# Mutating a minibinder against a bacterial nucleotidyltransferase

Our target is a bacterial nucleotidyltransferase.

Target sequence: MFKAEKQILKKIIGKLKKALGNGLIAVVAFGSRVRGDFTGESDFDVLIVVRERNADILNKIINIFQEFELKTNIPFSPIVKSMKTFEKEKAYQTGFFRNIESEGVPNNSCFHIRT

Starting binder: HLKRYAKKMLDMARARLESKEVLDQLEKVVEKYKDADDPDQAMFKIAYNFLRILRQDADDVKDKDPDLAKRYLDVVDKVNEIAADFFDNN

Every structure and every verdict on binding here comes from computation, not from measurement.

## 1. Y48S

We begin in the binder's third helix. Y48 lies against the target's I62, F65, Q66 and P78, and hydrogen-bonds to E69 and, through its own backbone, to Q66. What happens with serine?

Predicted affinity is far lower, and the binder can no longer be placed reliably. Serine is probably too small to cover that largely hydrophobic patch.

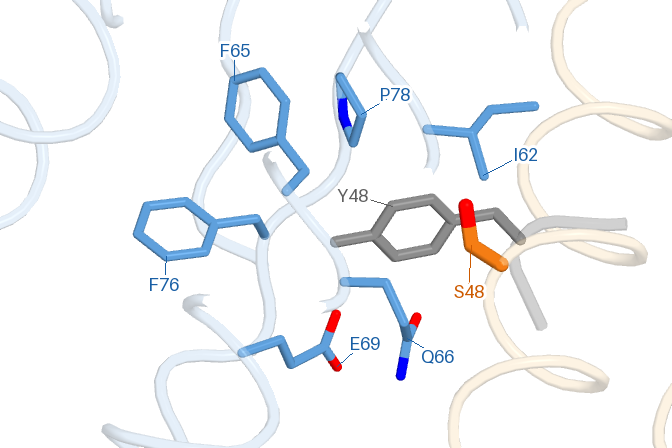
Y48S near target I62, F65, Q66, E69 and P78, with the old side chain gray, the new one orange and target residues blue. Only one of the repeated predictions is pictured each time, with dashes for its possible hydrogen bonds; the text follows the consensus of the predictions, so the two can differ.

## 2. F87L

Over in the binder's fourth helix, F87 rests on the target's A55 and L58. We make it leucine.

The predicted effect is negative. Leucine instead meets target R53, with packing and a hydrogen bond from its backbone, apparently a poor trade for the original contacts.

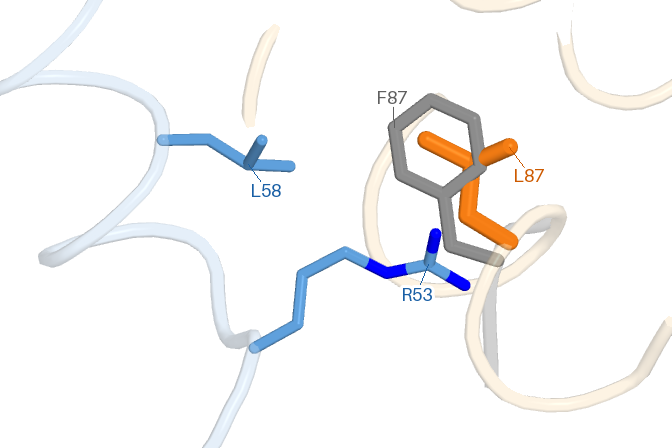
F87L beside target R53 and L58, with the old binder laid onto the new pose.

## 3. N80D

In the same helix, N80 only grazes the target's N59 and N63. Here it becomes aspartate.

Predicted binding is reduced. The aspartate has no lasting contact with the target, but so little is lost that contacts hardly explain the drop.

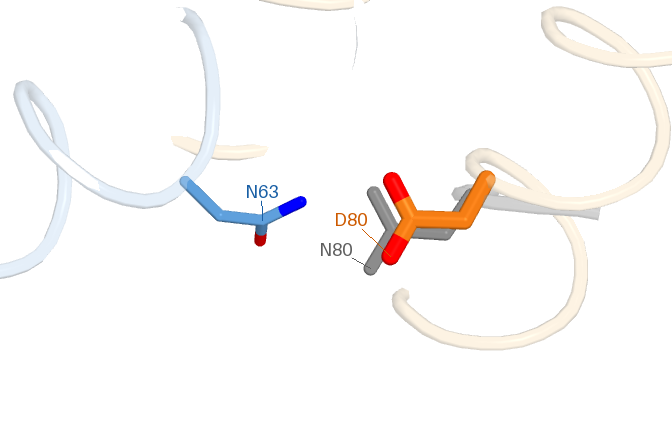
N80D near target N63.

## 4. Y48F, L51Q, R55K

Now take three mutations together. Binder Y48 covers the patch around target F65 and bonds to E69, binder L51 leans on target Q66, and binder R55 hydrogen-bonds to target N63.

This combination is expected to hurt badly, and it yields no trustworthy model of the complex. Losing the tyrosine hydroxyl may matter, but we cannot separate that from the other mutations.

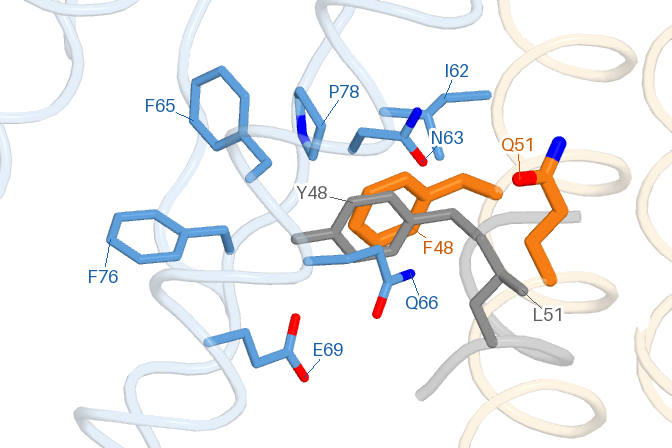
Y48F and L51Q among target I62, N63, F65, Q66 and E69.

## 5. F87M

Back to binder F87, which sits on target A55 and L58. Suppose we use methionine.

Predicted affinity is lower. Methionine keeps L58 but gives up A55, so the flexible chain may cover this spot less well than the ring.

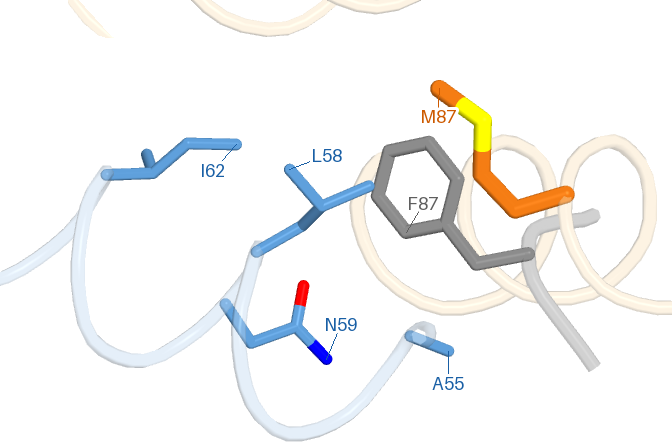
F87M with target A55, L58, N59 and I62.

## 6. L51F

Next, binder L51, which rests against target Q66, grows into phenylalanine.

The mutation is expected to hurt. The ring reaches both I62 and Q66 on the target, but binder R55 loses its hydrogen bond to target N63. Perhaps the added bulk disturbs its neighbor.

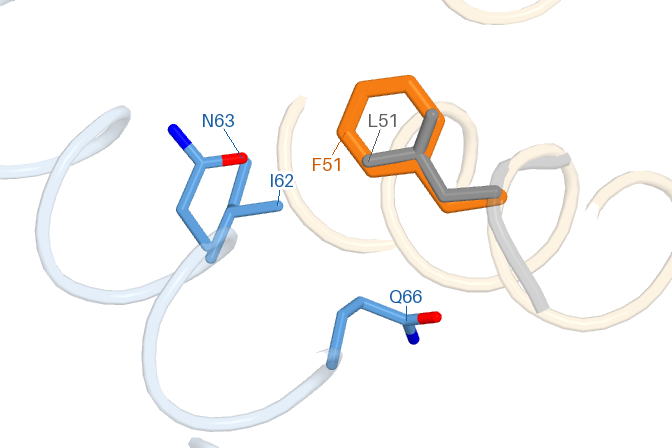
L51F beside target I62, N63 and Q66.

## 7. R55T

What about that hydrogen bond itself? We replace binder R55, the partner of target N63, with threonine.

Predicted binding is essentially unchanged. Threonine merely brushes target Q66 and L70, so the bond looks dispensable, and its loss alone probably does not explain design 6.

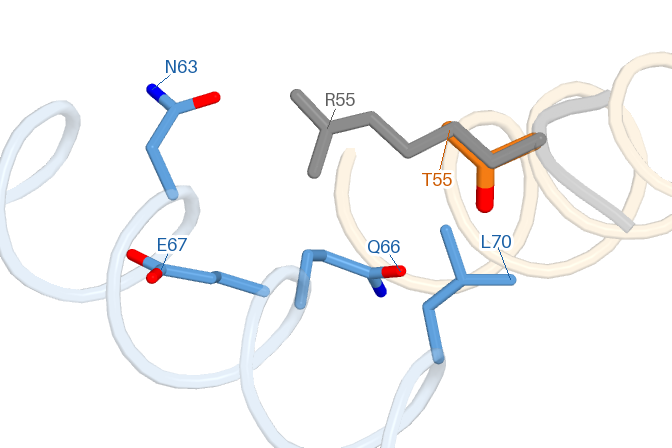
R55T near target N63, Q66, E67 and L70.

## 8. Q41E, L51Y, R55I

Binder Q41 hydrogen-bonds to the backbone of P78 and V80 in a target strand, and touches I79 between them. We mutate it along with binder L51 and R55, which contact target Q66 and N63 respectively.

Together, their predicted effect is negative. Tyrosine reaches target I62 and Q66, while glutamate and isoleucine make only glancing contacts. Glutamate cannot donate a hydrogen bond to a backbone carbonyl, a plausible cost that this design does not isolate.

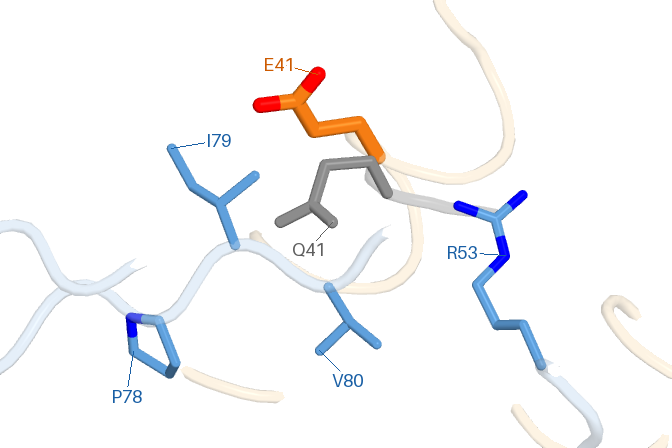
Q41E with target R53, P78, I79 and V80.

## 9. K45H, A84Q, F87L

Binder K45 hydrogen-bonds to target S77 and the backbone of P78. Binder A84 skims target A55 and N59, and binder F87 lies on target A55 and L58. All three change.

Predicted binding stays about the same, so the start remains the best design so far. Histidine loses the strand bonds and binder R55 releases target N63, but glutamine bonds to target N59, and this time leucine holds A55 and L58. Gains and losses may cancel.

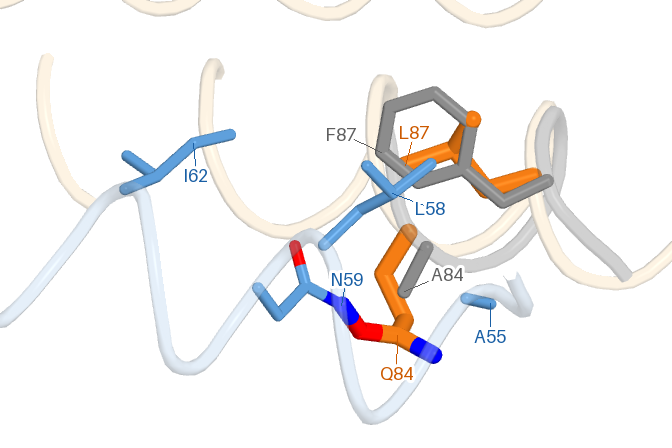
F87L and A84Q near target A55, L58, N59 and I62.

## 10. D40W

Early in the binder's third helix, D40 forms a salt bridge with R53 in a target loop. We substitute tryptophan.

Predicted affinity is higher, making this the best design so far. Tryptophan spreads over target R53, N54 and L58, and that buried surface plausibly outweighs the salt bridge here.

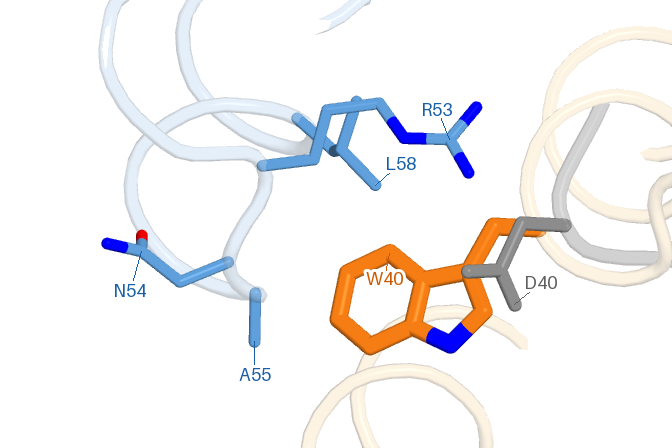
D40W beside target R53, N54, A55 and L58.

## 11. F87N

Carrying W40 forward, we turn binder F87, still on target A55 and L58, into asparagine.

This reduces predicted binding. Asparagine retains only A55, and binder W40 loses target N54. A small polar group seems a poor partner for the target's hydrophobic L58.

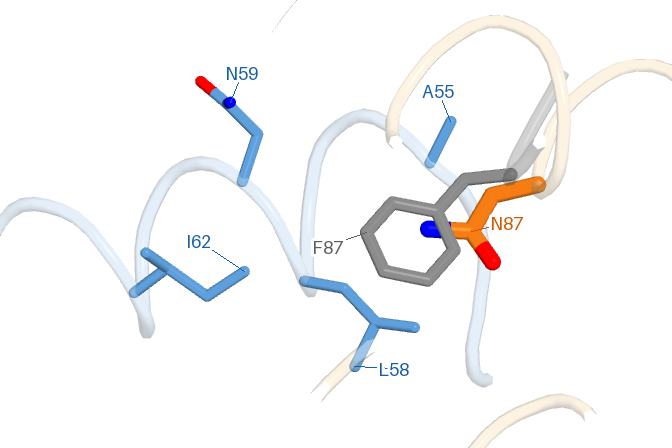
F87N with target A55, L58, N59 and I62.

## 12. A47Q

Binder A47, in the third helix, scarcely reaches target I62. We lengthen it to glutamine.

Predicted binding is greatly improved, and we keep the mutation. Glutamine lies against I62 and hydrogen-bonds to target N59, probably suiting this spot because it offers both a nonpolar stem and a polar tip.

Other contacts shift too. Binder L51 gains target I62, while binder R55 and D88 bond to target Q66 and the A55 backbone respectively. Binder D38, W40 and Q41 lose their respective links to target R53, N54 and P78.

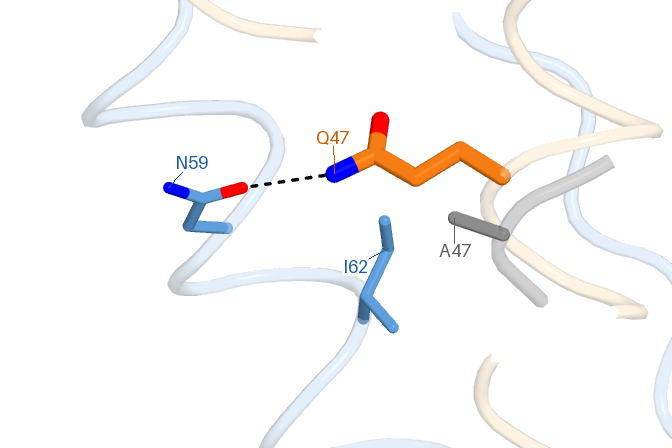
A47Q next to target N59 and I62.

## 13. Q47M, Y48G, L51F

Now we mutate that glutamine, which meets target N59 and I62, together with binder Y48, spanning target I62, F65, Q66, E69 and P78, and binder L51, also on I62.

The predicted effect is strongly negative, and no dependable binding arrangement emerges. Glycine removes the ring and tends to destabilize helices. Design 1 makes it the leading suspect, although the other mutations may contribute.

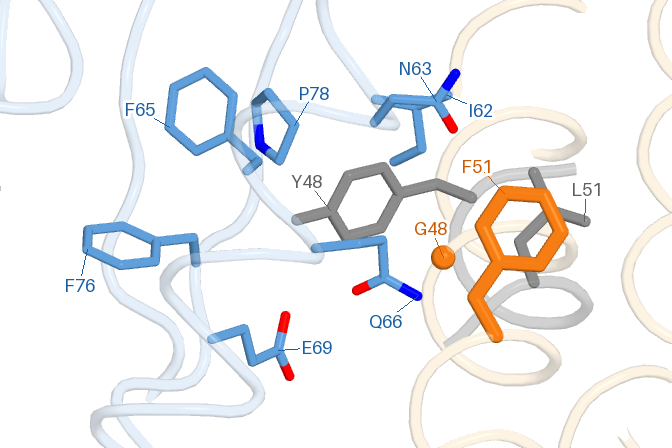
Y48G and L51F among target I62, F65, Q66, E69 and P78.

## 14. W40D, D57A, F87V

Binder W40, now on target R53 and L58, returns to aspartate. Binder D57, with no stable target contact, becomes alanine, and binder F87, on target L58, becomes valine.

The set is expected to help, and it becomes the best design so far. The backbone of binder D40 bonds to target R53, valine settles on target N54 and A55, and alanine stays out of contact. Binder L51 and D88 lose their recent gains. These contacts do not readily explain the improvement, and no single mutation can take the credit.

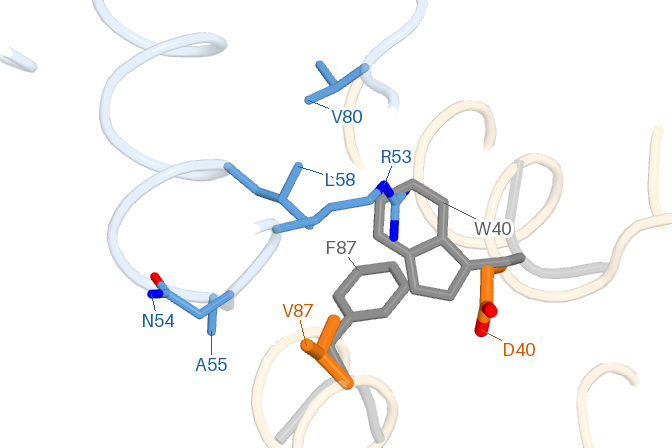
F87V and W40D near target R53, N54, A55 and L58.

## 15. D88R

In the binder's fourth helix, D88 now has no persistent partner on the target. We reverse its charge.

Predicted affinity hardly moves, so aspartate stays. Arginine finds no partner either, which suggests that charge here matters little.

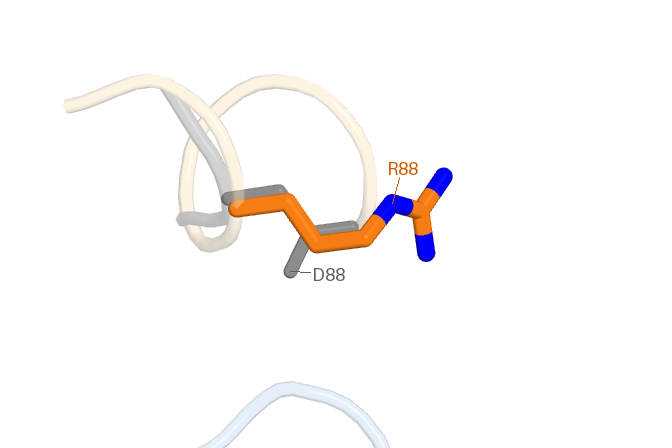
D88R, with no target residue close enough to be drawn.

## 16. Q56M

Binder Q56, late in the third helix, just brushes target L70. We try methionine.

Predicted binding is about unchanged, and we keep glutamine. Methionine also only brushes L70, while binder D59 loses its contact there. A more hydrophobic chain seems to offer little with so slight a touch.

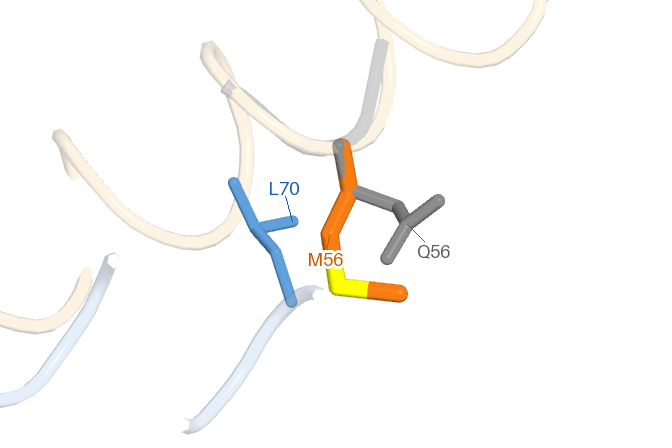
Q56M beside target L70.

## 17. Y48W, L51H, R52L

Binder R52 forms a salt bridge with target E69 and bonds to the backbone of target F76. We mutate it with binder Y48, on its usual patch and also bonded to E69, and binder L51, which grazes target I62 and Q66.

Predicted affinity is lower. Yet packing is plentiful: tryptophan covers the patch and adds F76, histidine meets I62, and leucine touches Q66, E69 and L70. Binder R55 and Q56 replace binder D59 against target L70, and R55 loses its bond to target Q66. The new packing probably cannot repay the lost polar bonds, including those to E69 and F76.

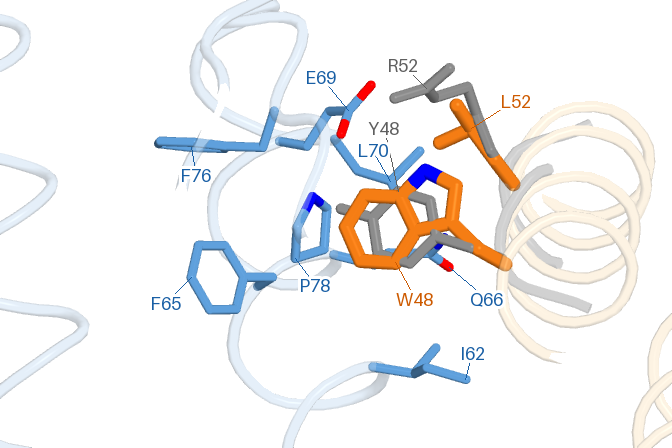
Y48W and R52L among target I62, F65, Q66, E69, L70 and F76.

## 18. F44L, Q47D, V87E

Binder F44 nestles among target L58, I62, P78 and V80. It changes along with binder Q47, on target N59 and I62, and binder V87, on target N54 and A55.

Predicted binding is sharply reduced. Leucine keeps only I62, aspartate loses the N59 bond, and binder D40, Q41 and K45 each lose a hydrogen bond. Glutamate gains packing and a salt bridge with target R53, and binder N80 picks up target N59, but such gains apparently cannot offset a weakened center.

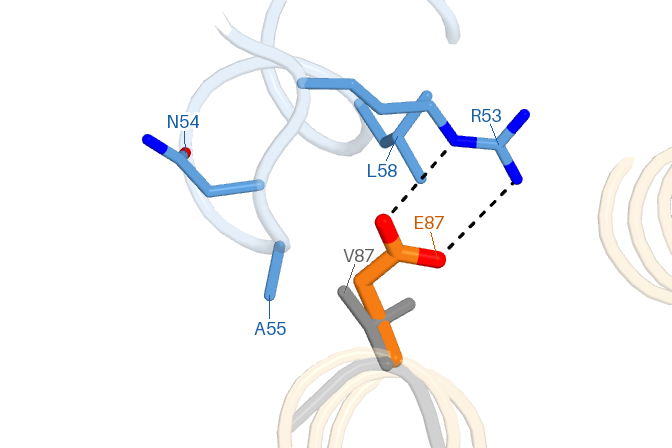
V87E with target R53, N54, A55 and L58.

## What this target wants

The best design overall is design 14: HLKRYAKKMLDMARARLESKEVLDQLEKVVEKYKDADDPDQAMFKIQYNFLRILRQAADDVKDKDPDLAKRYLDVVDKVNEIAADFVDNN

It differs from the start by A47Q, D57A and F87V, and its predicted affinity is far higher, with a confidently modelled interface.

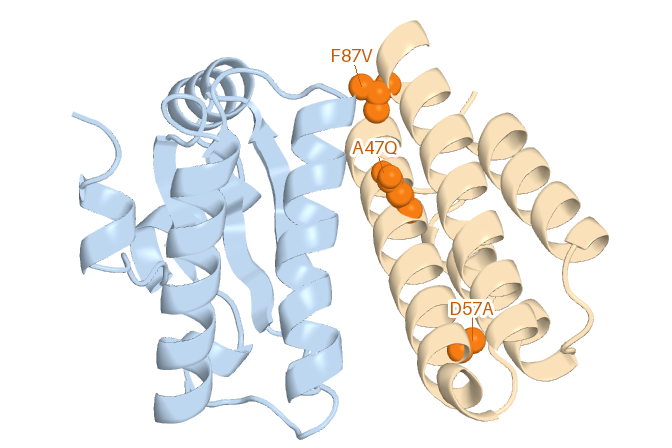
The whole final complex, with the target pale blue, the binder pale orange and side chains that differ from the start as orange spheres.

The predictions favor an interface carried by the binder's third helix. At its center, aromatic F44 and Y48 cover the target's L58, I62, F65, P78 and V80. Beside them, glutamine at binder position 47 reaches target N59 and gives the largest predicted gain of any single mutation.

Around that center, they favor hydrogen-bond donors: binder Q41 and K45 along the target strand, and binder R52 at target E69 and F76. These three, like F44, change only in combinations, so their individual worth is less certain.

The edges are more forgiving. Binder positions 55, 56 and 88 each tolerate a substitution, while 40 and 87 seem to depend on context. Tryptophan at 40 is expected to help alone, yet the best design has aspartate. At 87, the predictions favor phenylalanine over leucine, methionine or asparagine as single mutations, and valine appears only alongside other changes.

They disfavor shrinking the central aromatics, trading polar bonds for bulk, placing an aromatic ring at binder position 51, and introducing an acid at 80 or, more tentatively, at 41 or 47.